# Shaping a nanobody against Atl1

A tryptophan at the end of a helix, followed by a run of glycines, marks this site on Atl1, an alkylated DNA nucleotide flippase from Actinomycetes. Nearby lie an acidic helix and both ends of the target chain.

Target sequence: MPPHDSHPGEYAERVLDVVERIPAGRVMAYGDIAEYLGEGGPRQVGAVMSAWGGGTPWWRVIRADGTPPPGHETRARERWAAEATPLRPGGHRVDMRAARWDGRPPEQTARGGRGDLVN

Starting nanobody: QVQLQESGGGLVQPGGSLRLSCAASGDSVSNLAVGWYRQSPGKQRELVATIRVSGKTKHVYSVKGRFTISRENAKNAWYLQMNSLKPEDTGVYYCHAYRGIDDESWGQGTQVTVSS

Every structure and binding effect here, however plausible, is computed rather than measured. Numbering runs sequentially along each chain, not by an antibody scheme, and residues belong to the nanobody unless marked as the target's. Each mutant is compared with the parent, the best design up to that point.

At the start, R52, K56 and K58 of CDR2 form salt bridges with the target's acidic helix, while H59 pairs backbone to backbone with target V118 in the C-terminal tail. CDR3 follows the target's glycine loop and reaches toward target R75.

## CDR2 and its surroundings

The L32->Y/V53->P/D102->G/E104->D mutant is predicted to bind the target better, and it becomes the parent. P53 keeps the valine's contacts with target H7 and P8 but not with target W52, while Y32 makes no steady contact. G102 and D104 give up salt bridges to target R75, and G102 also loses a hydrogen bond to target H72. Elsewhere, N31 meets target S6, and Y61 meets target G112 and G113. Proline may stiffen CDR2 usefully, but no single swap can be credited.

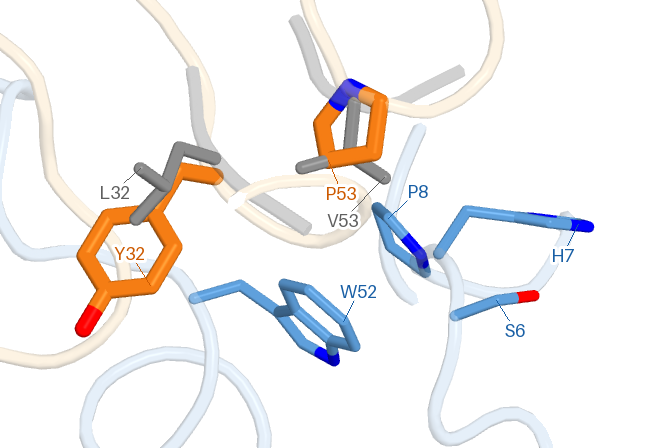
V53->P and L32->Y are shown with target S6, H7, P8 and W52, with old side chains gray, new ones orange and target residues blue. The close-ups each come from a single predicted structure, whose polar contacts are dashed; the text follows the consensus of the predictions, so the two can differ.

The predicted outcome of K56->R/T57->V/R99->Y for engagement of the target is a large loss. R56 keeps the salt bridge to target D17 and adds one to target E13, and position 57 stays peripheral. Y99, however, loses the backbone hydrogen bonds that R99 makes with target G53 and G54, and Y61 releases the target's tail. The extra charge pair apparently cannot make up for lost backbone pairing.

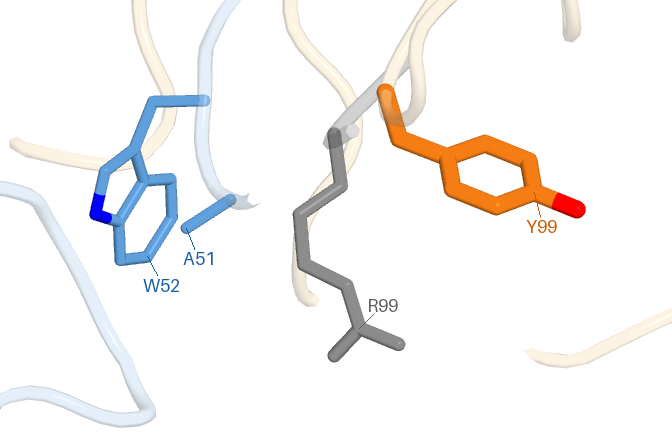
R99->Y is shown with target A51 and W52.

As a result of V34->M/P53->V/K58->T, predicted affinity decreases. K58 pairs with target D17 and E20 while lying against target L117 and V118. Short, neutral threonine does neither, which plausibly contributes to the loss. V53 trades target H7 for target W52, and M34 stays out of the interface.

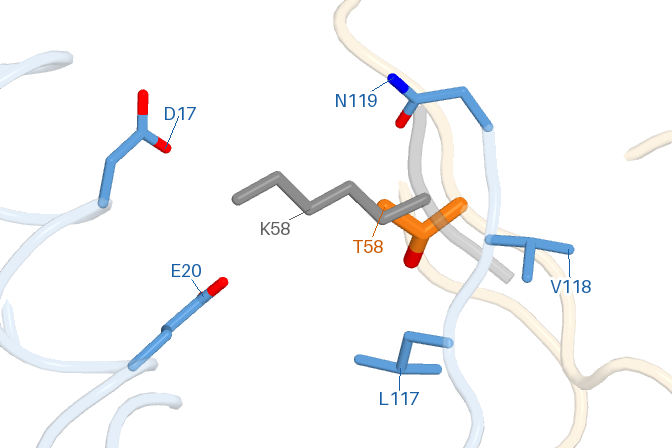
K58->T is shown with target D17, E20, L117, V118 and N119.

The modelled grip of the S54->P/K56->A/Y98->V/G102->K mutant loosens sharply, and no reliable bound structure emerges. The swaps remove the groups that hydrogen-bond to target E13 and pair with target D17, along with the ring lying on target G54 and G55. K102 also puts positive charge near target R75. Any of these could contribute.

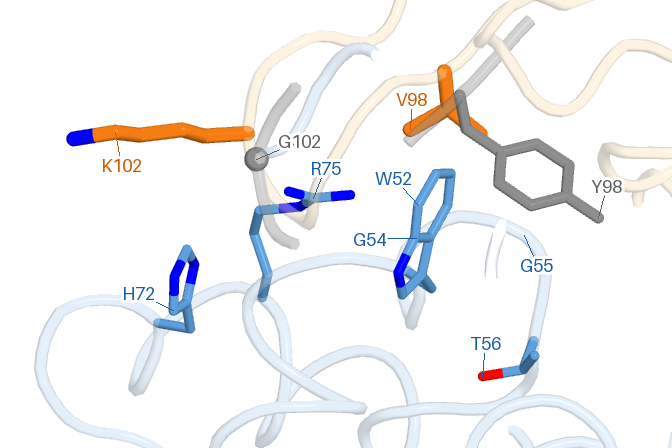
Y98->V and G102->K are shown with target W52, G54, G55, T56, H72 and R75.

The N31->I/T57->S/I101->A mutant is expected to bind far worse, and its placement is uncertain. In the parent, N31 touches target S6, T57 only skims target N119, and I101 nestles among target M49, W58 and H72. Alanine would leave much of that largely hydrophobic patch uncovered, a likely though unisolated cause.

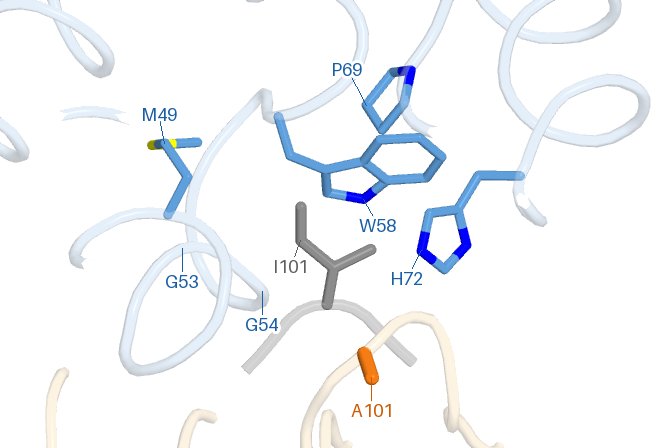
I101->A is shown with target M49, G53, G54, W58, P69 and H72.

For N31->K/R52->L/K58->H, the computed outcome is a severe loss, with no dependable model of the complex. The parent's R52 engages target E13, D17 and E20 and rests on target L16. Leucine offers hydrophobic surface but no charge, and histidine at 58 is shorter than lysine and mostly neutral. Stripping so much positive charge from opposite the acidic helix may matter more than the change beside target S6.

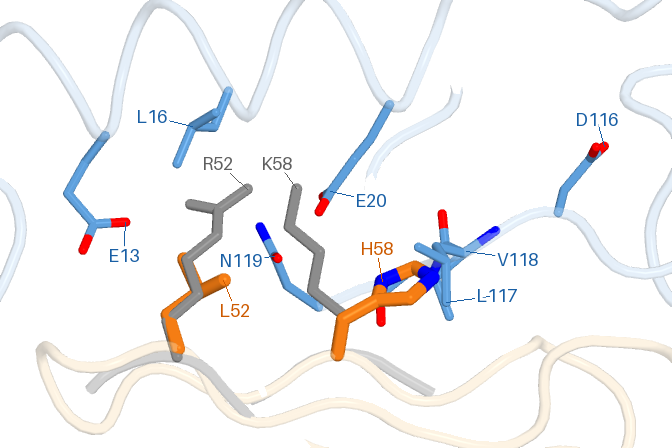
K58->H and R52->L, laid onto the parent's pose, are shown with target E13, L16, E20 and the D116 to N119 stretch.

## CDR3 along the glycine loop

With Y98->I/R99->H/G100->A, affinity is expected to decrease. I98 touches target G54 but no longer target G55. H99 loses the backbone bonds to target G53 and G54, and A100 loses the one to target A51. Across the site, K58 parts from target D17 and V118. The pattern suggests that CDR3 needs a particular shape to lie against the target's main chain.

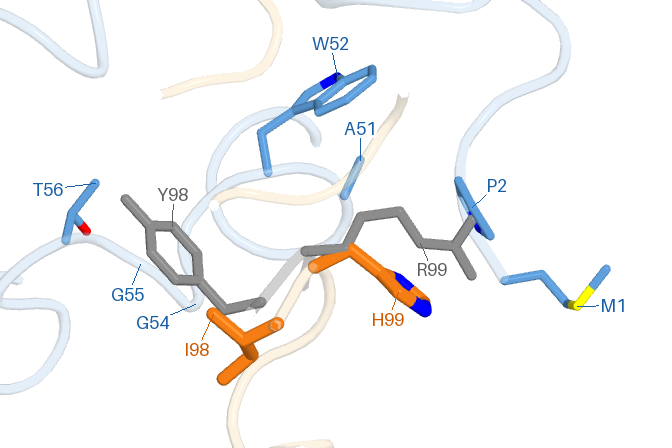
R99->H and Y98->I are shown with target A51, W52, G54, G55 and T56.

The predicted grip of the S30->G/S54->T/Y98->M mutant loosens. T54 retains the hydrogen bond to target E13, M98 still covers target G54 and G55, and position 30 has little contact to lose. Yet R99 loses its backbone bond to target G53, G100 its bond to target A51, and N31 leaves target S6. Flexible methionine may brace CDR3 less well than a ring does.

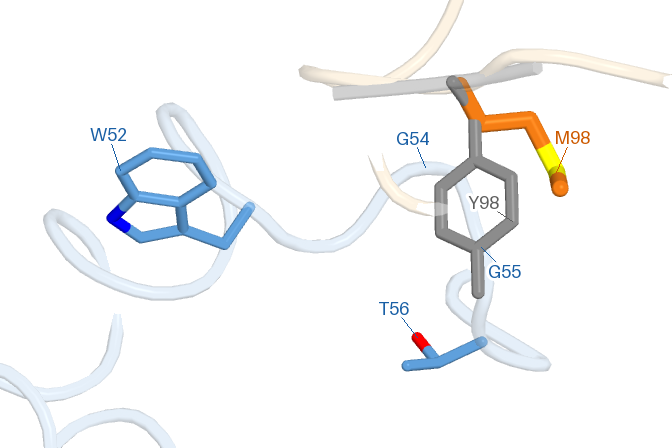
Y98->M is shown with target W52, G54, G55 and T56.

The P53->V/K58->S/R99->A mutant is predicted to bind much more weakly. S58 finds a hydrogen bond to target N119 but gives up the salt bridges to target D17 and E20. V53 has no steady contact, A99 keeps the backbone bond to target G54 but not target G53, and G100 detaches from target A51. With both loops disturbed, a new salt bridge from D104 to target R75 seems too little to compensate.

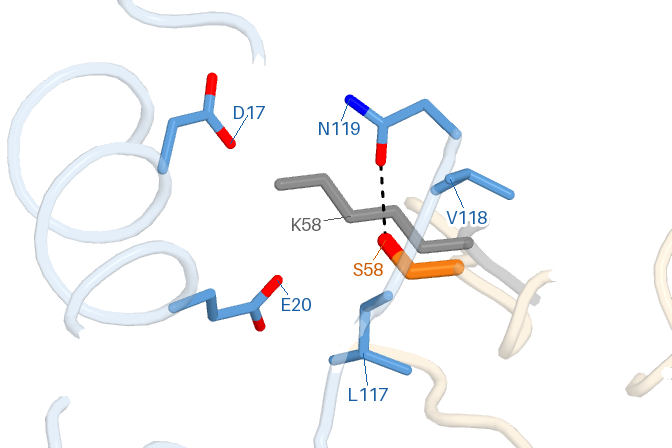
K58->S is shown with target D17, E20, L117, V118 and N119.

The predicted outcome of S28->T/Y98->W/D104->E is an improvement, and this mutant becomes the parent. W98 lies on target G54 and G55 as tyrosine does. Glycines leave the backbone exposed, so a broader flat ring may suit them. The longer E104 forms a salt bridge with target R75, while T28 stays clear of the target. P53 also gains target W52, though Y61 loses target G112 and G113. The credit cannot be divided among the swaps.

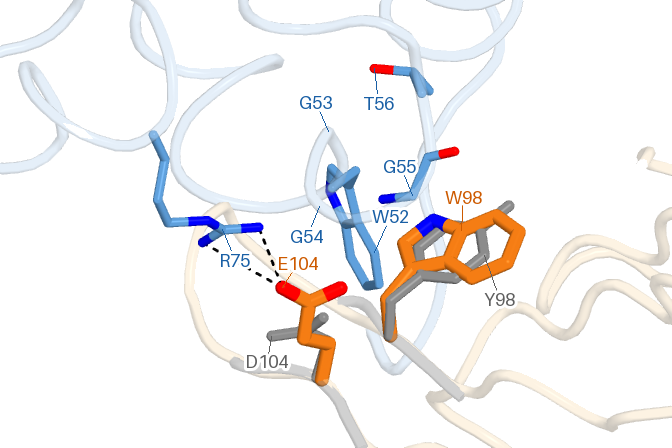
Y98->W and D104->E are shown with target W52, G53, G54, G55, T56 and R75.

As a result of V29->I/K58->T/R99->G, computed affinity falls steeply, and the model cannot settle on a binding position. V29 has no steady contact in the parent, so suspicion falls on the other swaps. Threonine again removes the charge facing target D17 and E20, and glycine may leave CDR3 too mobile to pair with target G53 and G54.

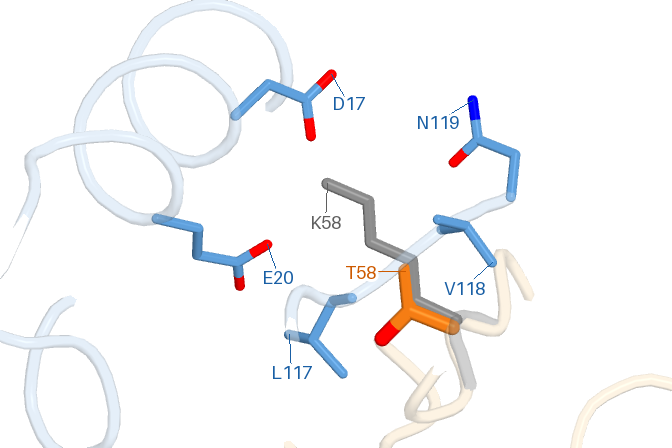
K58->T, laid onto the parent's pose, is shown with target D17, E20, L117, V118 and N119.

The modelled hold of the S30->R/S54->R/G100->R/E104->D mutant slackens greatly. R30 only brushes target S6, and R54 rests on target H7 instead of bonding to target E13. R100 touches target A51 without glycine's backbone hydrogen bond, and D104 loses the salt bridge to target R75. Added positive charge is apparently no help by itself, and positions 54 and 100 may lack room for arginine.

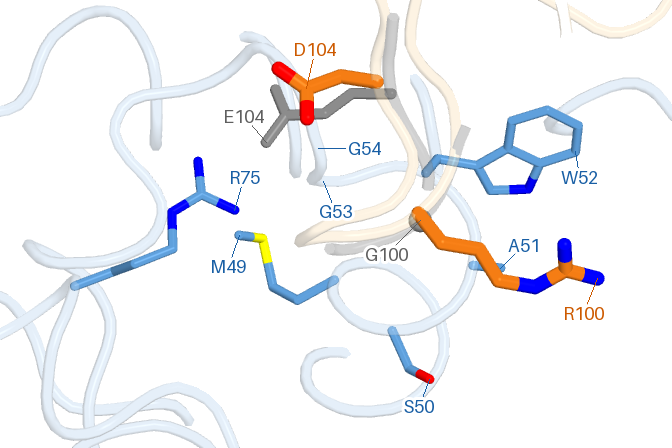
G100->R and E104->D are shown with target M49 through G54 and R75.

## Both sides of the target's tryptophan

The T50->I/P53->Y/R99->S mutant is predicted to bind far worse. Y53 keeps contact with target W52 but abandons target H7 and P8. S99 holds the backbone bond to target G54 while losing target G53. I50 remains marginal, and K58 loses its salt bridge to target E20. A bulky ring at 53 may displace CDR2, although the swap at 99 is equally suspect.

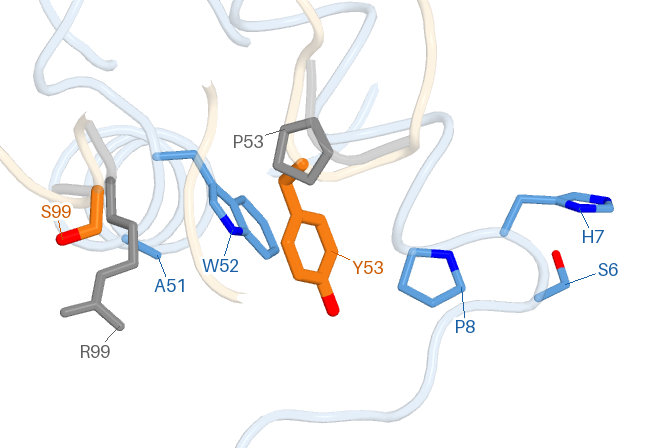
P53->Y and R99->S are shown with target S6, H7, P8, A51 and W52.

For V34->M/S54->F/W98->Y/R99->V, the expected outcome is a large loss. F54 exchanges the hydrogen bond to target E13 for contacts with target G9, A12 and W52, and neighboring P53 comes away from target H7 and P8. Y98 still covers the target's glycines, and M34 makes no steady contact. V99 loses the backbone pairing with target G53 and G54, perhaps because a branched side chain alters the loop's shape.

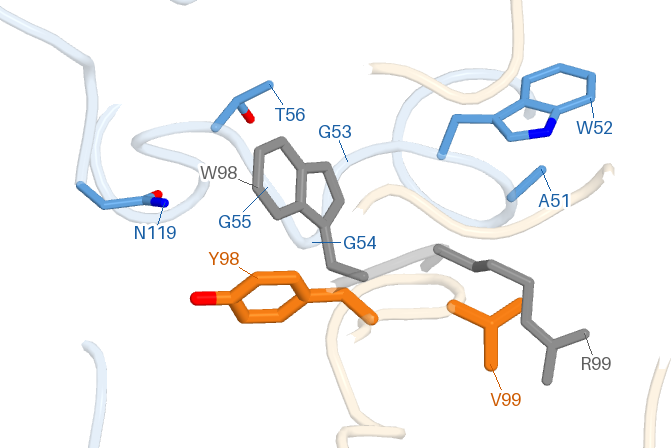
W98->Y and R99->V are shown with target A51 through T56 and N119.

Following N31->F/P53->V/R99->H/G100->L, predicted affinity drops sharply, leaving no trustworthy complex to inspect. The swaps at 31 and 53 alter residues that meet the target's N-terminal loop, while those at 99 and 100 alter the backbone pairing around target W52. Leucine may be too bulky for the close approach to target A51, but the causes cannot be separated.

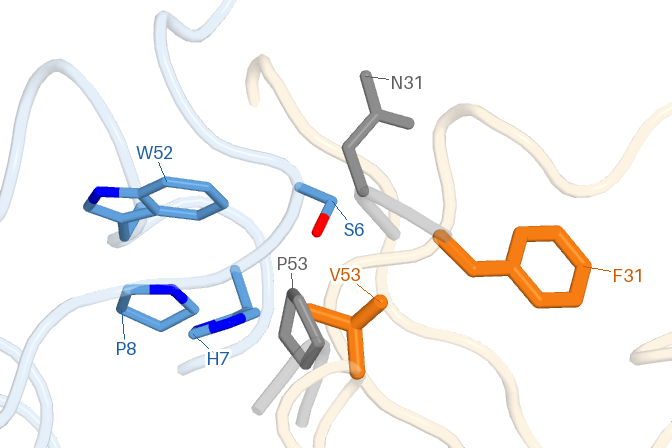
P53->V and N31->F are shown with target S6, H7, P8 and W52.

The computed grip of the R52->S/S54->T/H59->F/R99->G mutant loosens drastically, and its position on the target is unresolved. Serine cannot replace the salt bridges from R52 to target E13, D17 and E20, and G99 may again unsettle CDR3. T54 can still hydrogen-bond, and H59 binds target V118 through its backbone, so the effects of those swaps are harder to judge.

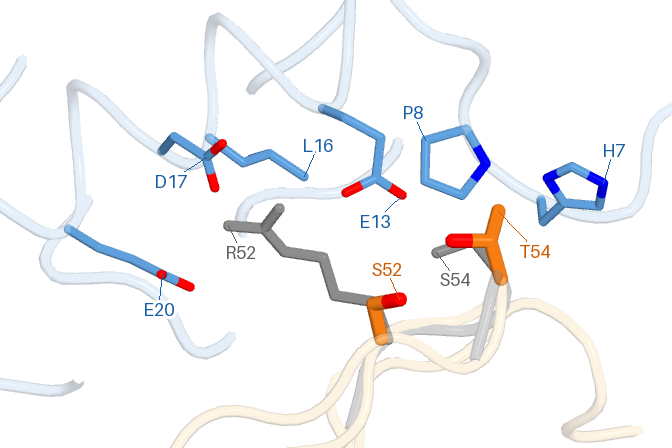
R52->S and S54->T, laid onto the parent's pose, are shown with target H7, P8, E13, L16, D17 and E20.

The V34->A/S54->G/E104->D mutant is predicted to bind better, and its swaps are kept. The nanobody's G54 gives up the hydrogen bond to target E13 and only grazes target H7. D104 preserves the salt bridge to target R75, and A34 makes no steady contact. The contacts do not explain the gain. Glycine might ease the turn after P53, or alanine might change the nanobody's internal packing.

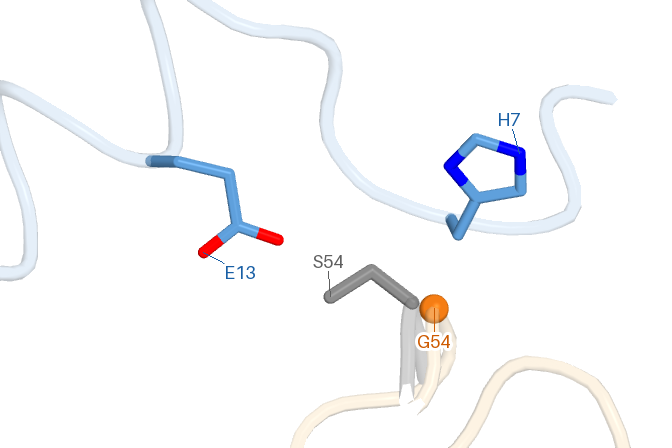
S54->G is shown with target H7 and E13.

## What the site asks of a binder

The best design carries S28->T/L32->Y/V34->A/V53->P/S54->G/Y98->W/D102->G/E104->D. It is predicted to bind far better than the starting nanobody, with a confidently modelled interface.

Final nanobody: QVQLQESGGGLVQPGGSLRLSCAASGDTVSNYAAGWYRQSPGKQRELVATIRPGGKTKHVYSVKGRFTISRENAKNAWYLQMNSLKPEDTGVYYCHAWRGIGDDSWGQGTQVTVSS

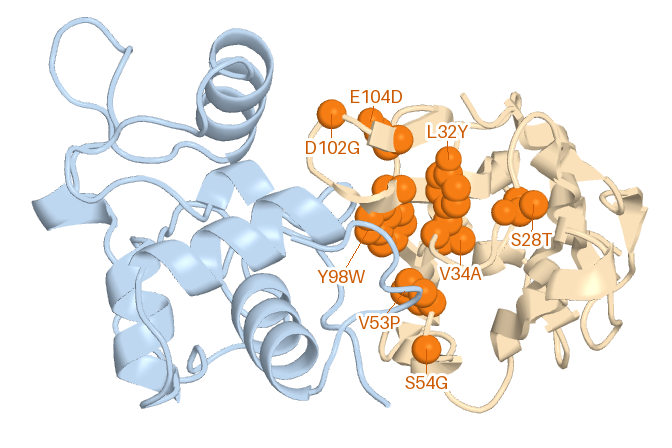
The final complex shows the target in pale blue, the nanobody in pale orange and side chains that differ from the start as orange spheres.

Because the swaps always come in groups, preferences at single positions remain inferences. In CDR2, the predictions favor long, positive side chains at 52, 56 and 58, facing target E13, D17 and E20. They favor proline at 53, against target H7, P8 and W52, followed by a small residue at 54. The stretch from H59 to K64 lies along the target's tail, held partly by backbone hydrogen bonds.

In CDR3, they favor an aromatic ring at 98 over target G54 and G55, with tryptophan in the best design. R99 and G100 pair with the target's backbone, and hydrophobic I101 fits against target M49, W58 and H72. Either acidic residue at 104 can reach target R75, whereas the acid at 102 appears dispensable.

The changes to avoid are removing positive charge opposite the acidic helix, adding bulk at 53, 54 or 100, shrinking I101 and replacing R99. Although R99 bonds through its backbone, every mutant lacking it is predicted to bind more weakly than its parent.